What does a binder have to cover on this target? On the helix-turn-helix domain protein from Calothrix sp. PCC 6303, it is a long, mostly greasy surface made by helices near the chain's end. Leucine, isoleucine, valine and phenylalanine side chains form its middle, lysines and glutamates dot its edges, and a loop and the chain's tail flank one end. Structures and outcomes alike are computed here from models of the interface; nothing is measured in an experiment.

The target's sequence: MHISYMKLGYNDCSPLGQFILKYLREEDLTLKDLATKSGLTRPGLRSMLEKRGSPTETSLIKLAKGMGVSPRLLLQLKHQNEIENPITPDAIDLFLKAVEELIKVFTEVTKNLPEGKRLDKDEILLLAVKSARLIDY

The binder is a 66-residue minibinder, two helices joined by a short loop. Both helices lie on the target.

The starting design: SPAEESVRKIERAMPKNEEALGVFIEIYEKNAARGNERGARKARQGYEILEDMRDTAESLIRAIRS

This is the structural model for those sequences.
Amino acid sequence: MHISYMKLGYNDCSPLGQFILKYLREEDLTLKDLATKSGLTRPGLRSMLEKRGSPTETSLIKLAKGMGVSPRLLLQLKHQNEIENPITPDAIDLFLKAVEELIKVFTEVTKNLPEGKRLDKDEILLLAVKSARLIDY
Amino acid sequence: SPAEESVRKIERAMPKNEEALGVFIEIYEKNAARGNERGARKARQGYEILEDMRDTAESLIRAIRS
Repeated sequence: MHISYMKLGYNDCSPLGQFILKYLREEDLTLKDLATKSGLTRPGLRSMLEKRGSPTETSLIKLAKGMGVSPRLLLQLKHQNEIENPITPDAIDLFLKAVEELIKVFTEVTKNLPEGKRLDKDEILLLAVKSARLIDY
Repeated sequence: SPAEESVRKIERAMPKNEEALGVFIEIYEKNAARGNERGARKARQGYEILEDMRDTAESLIRAIRS
């Protein structure tokens, strides 16, 4: 799996991201313009567009002032995204590292056992497939 | 011995699995408490996989030592 440096489409955005993009279009502003108005960095604001983004409450308060909207609205959109995407990127990374390490160890170690004591190759594969399906969203 | 070296490799990998298990249980509990059934179910799928990994590791250690 690779991380692609691709243009972020509207439907790939978080609920907060979609709200921001709608605002930018309606106000004829760039992302940089809004970041400047809000006292945010452009990369910081850009990360808020993503479903995996986790903006701080401080950043959302700043953004709300720049947009002229209630901070409560933006916090509600953040909360909606957490409901829709409950497993954080850090949790996914930890999960993958743990599972990948153990699968590697199981594969290596089972080869050294008598055939009757080996883990079935299909059993190891099932663990890997289950793990991949969890993180494929 | 080769057998005990194999056990040590498994045992050295287990702490990260236990850390991940704790994190996913916390995510499950948070989402269950807020009524996010879909999020809780996904977190549970995650920690169930990690429990399966632990069970597999324990079974494999037992097989090595038998």

In its model, Phe24 on helix 1 and Met53 on helix 2 sit among the target's greasy side chains, while Lys9 and Asp52 pair with the charged Glu108 and Lys130 of the target. Each variant below is judged against the running best, which at first is this design.

## Arg34→Gln

What happens if Arg34, at the end of helix 1, gives up its charge? The change is predicted to be tolerated, with binding about level, and the running best stays as it is. Arg34 forms a salt bridge with the target's Glu82; Gln34 keeps no steady contact. Presumably this pairing at the edge adds little to the modelled binding.

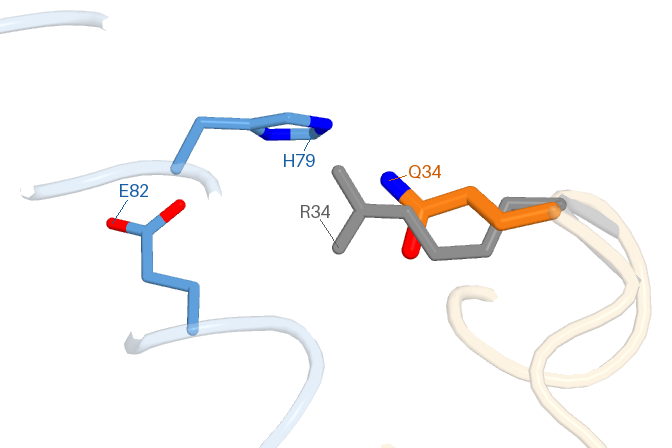
Arg34→Gln, with the old side chain in gray, the new one in orange, and the target's His79 and Glu82 in blue. In every panel, a dashed line is a polar contact in that particular model; the text goes by what most predictions agree on, which may be fewer bonds.

## Arg38→Tyr + Met53→Glu + Ala63→Thr + Ile64→Arg

Can helix 2 take four changes at once, two of which put charge in place of greasy side chains? This variant is expected to be a far weaker binder, so the running best is kept. Before the changes, Met53 packs against the target's Val99, Leu102, Phe106 and Leu127, and Ile64 against Val109 and Leu113. Arg38 hydrogen-bonds to the backbone of Glu84, and Ala63 has only slight contact with Lys117. The model finds no reliable placement for the variant, so its new contacts can't be read. Charge at 53 and 64 is a likely problem on so greasy a surface, but the four changes can't be separated.

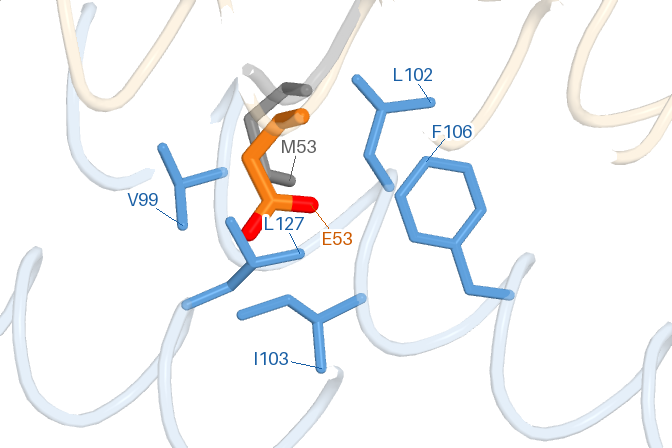
Met53→Glu, with the variant laid onto the earlier design's pose, beside the target's Val99, Leu102, Ile103, Phe106 and Leu127.

## Lys9→Ala + Lys16→Glu + Glu19→Asp + Lys42→Leu

What if three charged positions on helix 1 and one on helix 2 are altered together? The model expects no real difference in binding, and the running best doesn't move. Lys9 loses its salt bridge with the target's Glu108, and Ala9 only grazes Val105. Glu16 still packs on Leu94, Lys97 and Ala98 and now forms a salt bridge with Lys97, a sensible match of opposite charges. Asp19 keeps only light contact with Leu94, while Leu42 holds on to Ile87 and trades Leu134 for Tyr137. Gains and losses may offset each other, though the group can't show which matter.

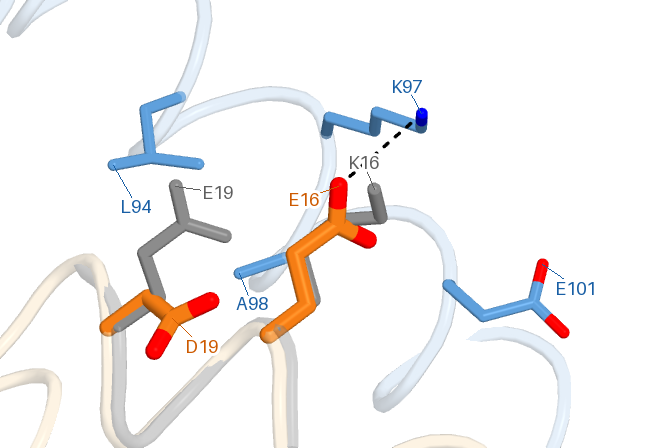
Lys16→Glu and Glu19→Asp, near the target's Leu94, Lys97, Ala98 and Glu101.

## Ser6→Ala + Lys16→Arg + Phe24→Trp + Asn31→Leu

And if helix 1 becomes greasier at 6 and 31, with a larger aromatic at 24 and a different positive charge at 16? This variant is predicted to strengthen binding, and it becomes the running best. Ala6 packs on the target's Val109, as Ser6 did. Arg16 lets go of Leu94 but gains a salt bridge with Glu101. Trp24 keeps all of Phe24's contacts, adds Ile92 and hydrogen-bonds to the backbone of Ala91. Leu31 packs on Pro86 and Ile87, which Asn31 did not do steadily. More greasy contact probably helps, but credit belongs to the set until a change is tried alone.

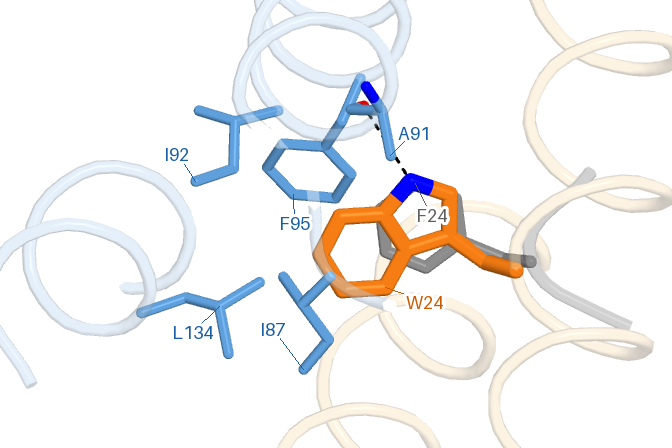
Phe24→Trp, among the target's Ile87, Ala91, Ile92, Phe95 and Leu134.

## Gln45→Leu

Does a greasy side chain suit position 45, on helix 2? It is predicted to be advantageous, a plain gain from one change, and the variant is the new running best. Gln45 only brushes the target's Leu134, whereas Leu45 packs on Tyr137, near the end of the target's chain. Arg41 of the binder also picks up a hydrogen bond to Tyr137. The likely reason is that leucine offers the tyrosine ring a greasy partner where glutamine offers a polar one.

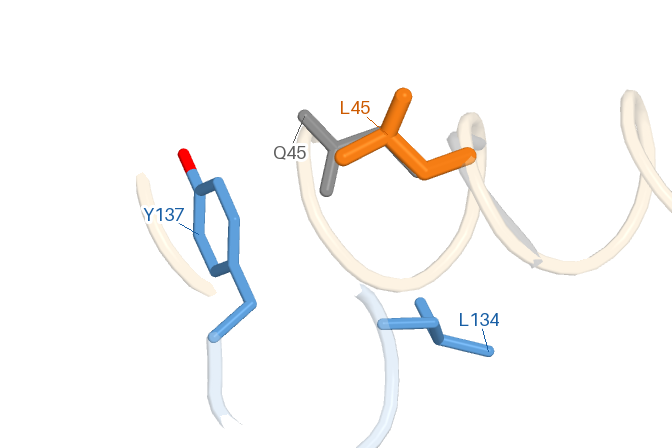
Gln45→Leu, with the old binder laid onto the new pose, beside the target's Leu134 and Tyr137.

## Glu4→Ala + Glu29→Phe + Arg34→Gln + Ala63→Lys

What do four changes around the rim of the binder do? Taken together they are predicted to be tolerated, and the running best holds its place. Positions 4 and 29 have no steady contact with the target before or after. In the running best, Arg34 packs on Lys51 and Glu84 and pairs with Glu84; Gln34 instead hydrogen-bonds to the backbone of Ile83. Lys63 gains packing on Lys117 and a hydrogen bond to the backbone of Arg118. Those new contacts bring no visible benefit, perhaps because Lys63 and Lys117 carry like charges.

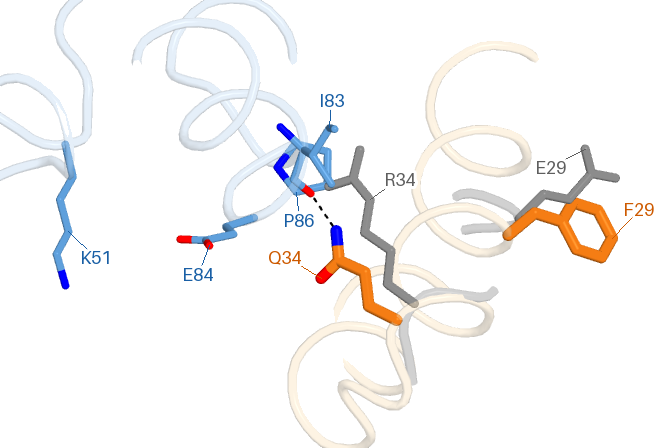
Arg34→Gln and Glu29→Phe, near the target's Lys51, Ile83, Glu84 and Pro86.

## Lys9→Arg

Is one positive side chain as good as another at position 9, on helix 1? By the model, yes: the complex is neither stabilized nor destabilized to any real degree, and the running best remains. Both Lys9 and Arg9 pack on the target's Glu108 and form a salt bridge with it, though Arg9 loses the packing on Val109. The charge match survives, which plausibly explains the level result.

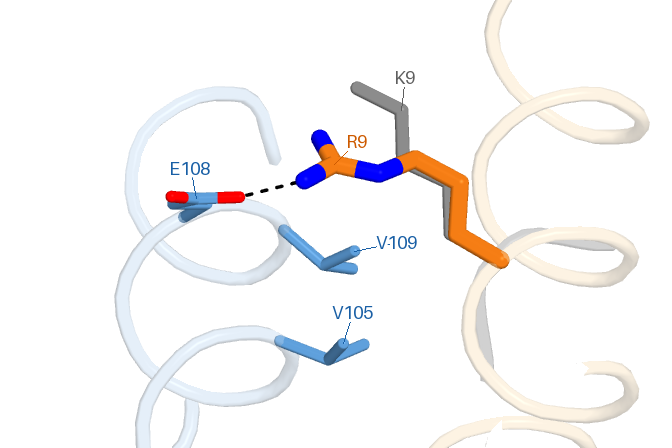
Lys9→Arg, beside the target's Val105, Glu108 and Val109.

## Asp52→Asn

What if Asp52, midway along helix 2, keeps nearly its size but loses its charge? This variant is less likely to bind, by the model, and the running best is retained. Asp52 makes a salt bridge with the target's Lys130; Asn52 only skims Lys130 and Leu127. Nearby, Leu45 of the binder shifts from Tyr137 to Leu134, and Arg38 lets go of Tyr137. With only one residue changed, the lost charge pairing is the natural suspect.

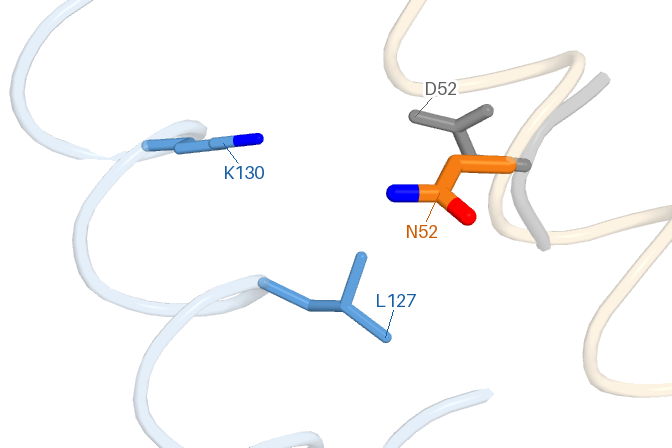
Asp52→Asn, facing the target's Leu127 and Lys130.

## Ala6→Ile + Arg34→Phe + Ile49→Leu + Leu50→Tyr

Would bulkier or reshaped greasy side chains fill the interface better? The variant is predicted to be strongly damaging, and the running best stands. In that design, Ala6 packs on the target's Val109, Ile49 on Phe95, Lys130 and Leu134, and Leu50 on Phe95, while Arg34 pairs with Glu84. The variant has no dependable pose, so where the new side chains go is unknown. Added bulk at 6 or 50 may crowd a close fit, but nothing here isolates either one.

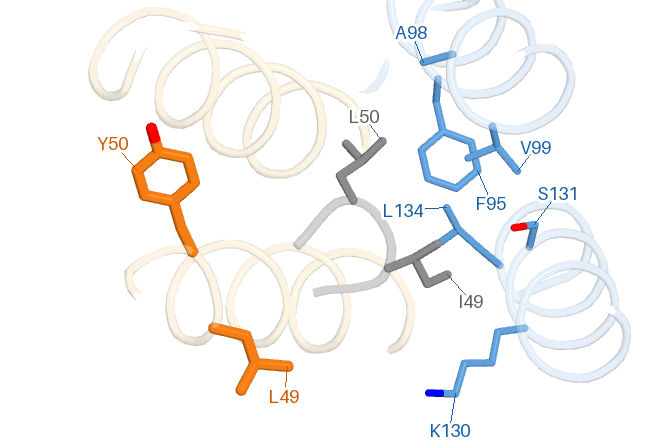
Ile49→Leu and Leu50→Tyr, with the variant laid onto the earlier design's pose, near the target's Phe95, Ala98, Val99, Lys130, Ser131 and Leu134.

## Lys9→Asn + Leu31→Met + Gly35→Tyr + Asp52→Glu

Which of these four looks riskiest: a lost charge, a swapped greasy side chain, a bulky ring in the loop, or a longer acid? Together they are expected to make a much weaker binder, and the running best is unchanged. Before the changes, Lys9 pairs with the target's Glu108, Leu31 packs on Pro86 and Ile87, Gly35 lies lightly against Lys51, and Asp52 pairs with Lys130. Afterward the model offers no trustworthy placement. Swapping glycine for tyrosine in a tight loop is a plausible source of trouble, but only plausible.

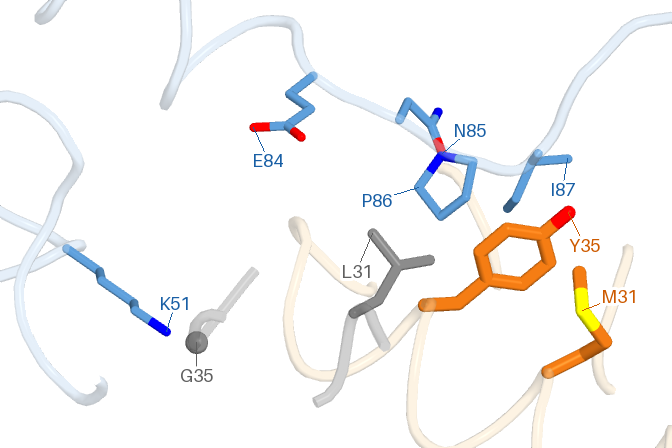
Leu31→Met and Gly35→Tyr, with the variant laid onto the earlier design's pose, near the target's Lys51, Glu84, Asn85, Pro86 and Ile87.

## Asp52→Glu

And the longer acid at position 52 on its own? It is predicted to be tolerated, with no clear shift either way, and the running best carries on. Glu52 keeps the salt bridge with the target's Lys130 and adds packing on Leu127, while the binder's Thr56 gives up its own contact with Leu127. Set beside Asn52, this suggests that the negative charge matters more than the length of the side chain.

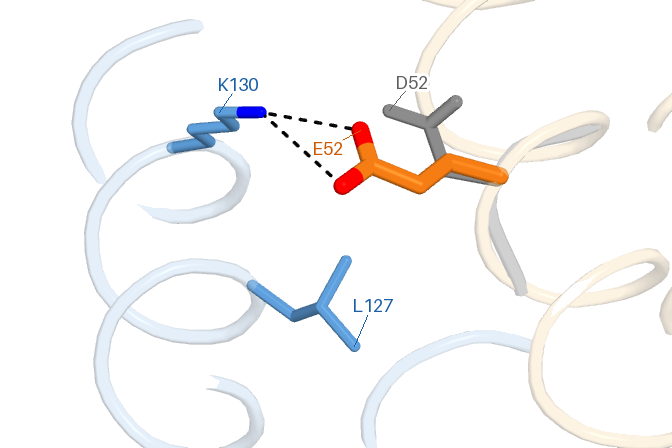
Asp52→Glu, facing the target's Leu127 and Lys130.

## Arg34→Gln, on the newer design

Does Arg34 matter more now that its neighbors have changed? Apparently not: binding is predicted to stay about the same, and the running best is kept. Arg34 here packs on the target's Lys51 and Glu84 and forms a salt bridge with Glu84, while Gln34 only touches Glu84 and Pro86 in passing. As with the starting design, the loss of an edge charge pair seems to cost little.

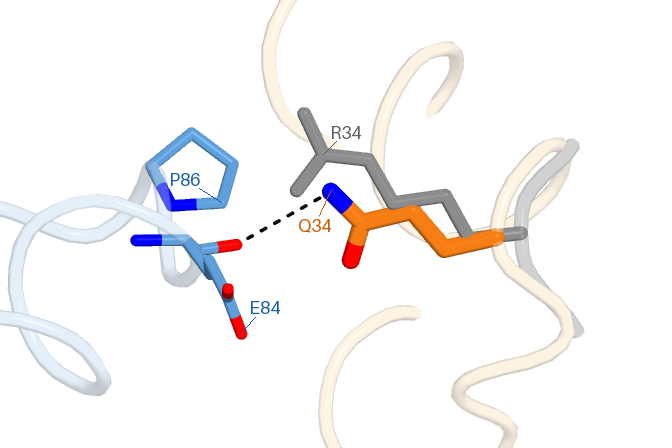
Arg34→Gln, with the old binder laid onto the new pose, near the target's Glu84 and Pro86.

## Lys42→His + Ala43→Glu + Leu45→Arg + Leu50→Lys

How much charge and polarity can this face of helix 2 absorb? Not this much, it seems: the variant is predicted to weaken binding severely, and the running best stays. Before the changes, Lys42 packs on the target's Ile87, Leu134 and Tyr137 and hydrogen-bonds to the backbone of Tyr137. Leu45 packs on Tyr137, Leu50 on Phe95, and Ala43 sits lightly by Ile87. No pose of the variant can be relied on. Replacing two leucines with charged side chains is a likely cause, though not a proven one.

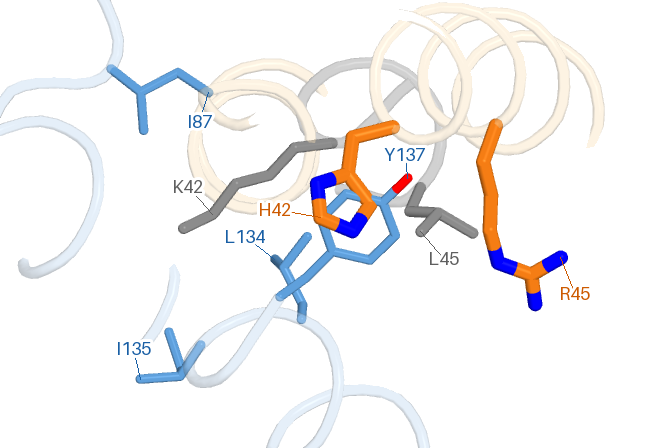
Lys42→His and Leu45→Arg, with the variant laid onto the earlier design's pose, near the target's Ile87, Leu134, Ile135 and Tyr137.

## Arg16→Met + Ala20→Ile + Leu31→Gln + Lys42→Leu

Can greasy side chains replace the charges at 16 and 42 while 20 grows and 31 turns polar? The model expects the complex to be greatly destabilized, and the running best is untouched. Met16 still packs on the target's Lys97 and Ala98 but has no salt bridge with Glu101. Ile20 stays on Leu94, Gln31 drops Ile87, and Leu42 keeps its packing but not the hydrogen bond to the backbone of Tyr137. These losses point the right way, yet most of the packing remains, so the contacts don't fully explain so large a drop.

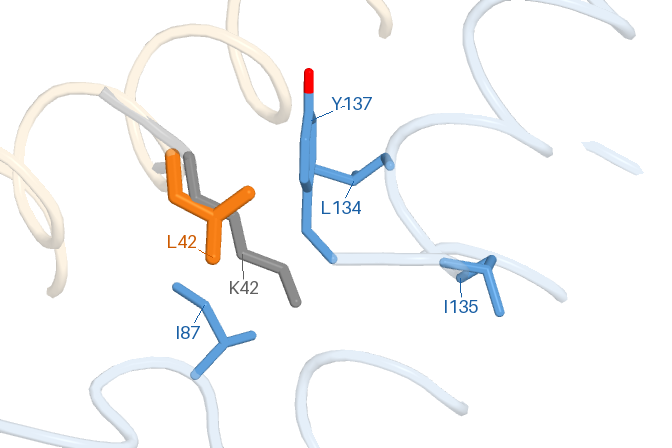
Lys42→Leu, near the target's Ile87, Leu134, Ile135 and Tyr137.

## Trp24→Phe

Is the tryptophan on helix 1 essential? The model says no: returning to phenylalanine is predicted to be tolerated, and the running best keeps Trp24. Phe24 still packs on the target's Ile87, Ala91, Phe95 and Leu134, losing only Ile92 and the hydrogen bond to the backbone of Ala91. A large aromatic side chain appears to be enough here. The earlier gain that arrived with Trp24 therefore can't be pinned on it.

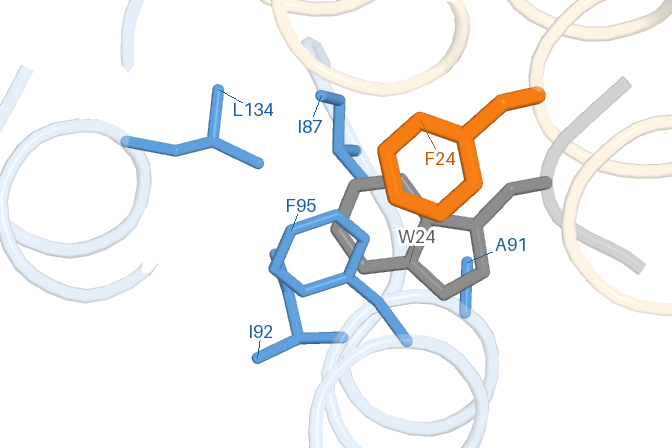
Trp24→Phe, among the target's Ile87, Ala91, Ile92, Phe95 and Leu134.

## Thr56→Phe

Does a big ring help at position 56, on helix 2? It makes little difference to predicted binding, and the running best remains. Phe56 keeps Thr56's packing on the target's Phe106, Leu119 and Leu127 and reaches Glu123 and Ile124 as well. Elsewhere, Ile64 of the binder loses its hold on Leu113. The wider contact earns no clear gain, and the contacts alone don't say why.

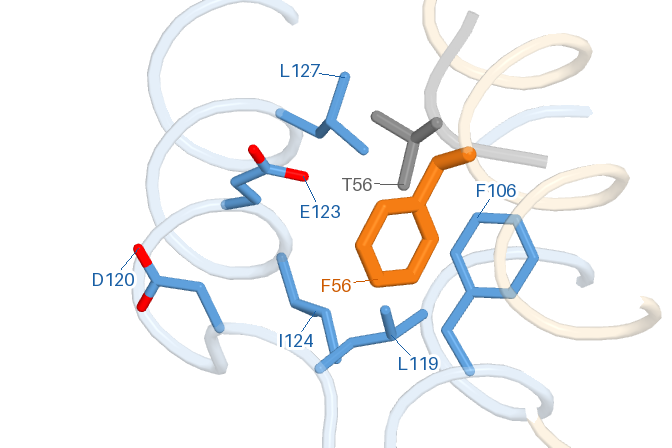
Thr56→Phe, near the target's Phe106, Leu119, Asp120, Glu123, Ile124 and Leu127.

## What this target wants from a binder

The best design overall is the one that took Gln45→Leu on top of Ser6→Ala, Lys16→Arg, Phe24→Trp and Asn31→Leu. It is predicted to bind better than the starting design.

The final design: SPAEEAVRKIERAMPRNEEALGVWIEIYEKLAARGNERGARKARLGYEILEDMRDTAESLIRAIRS

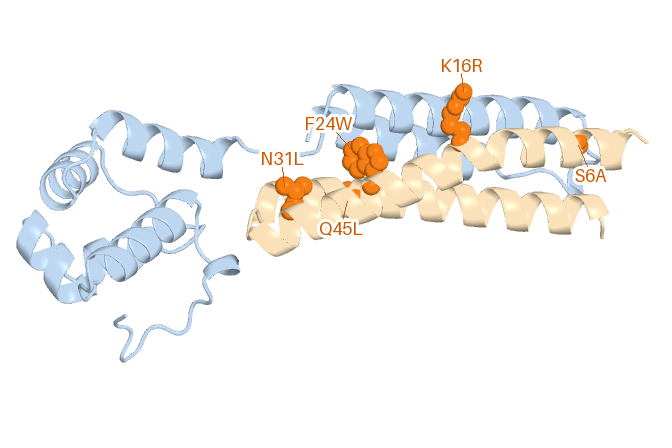
The whole final complex, with the target in pale blue, the binder in pale orange, and the side chains that differ from the start as orange spheres.

So what do the predictions favor? Along the middle, greasy side chains that meet the target's own: a large aromatic at 24, where Trp and Phe do about equally well, and leucine at 45 against Tyr137, the clearest single gain. Met53, Leu50 and Ile64 also pack on greasy target residues, and every variant that puts charge at one of them is predicted to be far weaker, though always alongside other changes. Leu31 belongs to a set that helps, with its own share unknown.

At the edges, charge should match charge. Position 52 favors an acid facing Lys130: Asp and Glu are level, while Asn is worse. Position 9 accepts Lys or Arg opposite Glu108, and even Ala passes within one mixed set. Position 16 is less settled, since Arg sits in the best design and Glu is tolerated within a group. Position 34 is forgiving of Gln, with or without its salt bridge.

What should be avoided? Above all, the predictions warn against charge in the greasy middle and against removing the acid at 52. More tentatively, they advise caution with added bulk at 6, 35 and 50, which appears only in sets that fail together. Extra contact is no guarantee either, as Phe56 shows.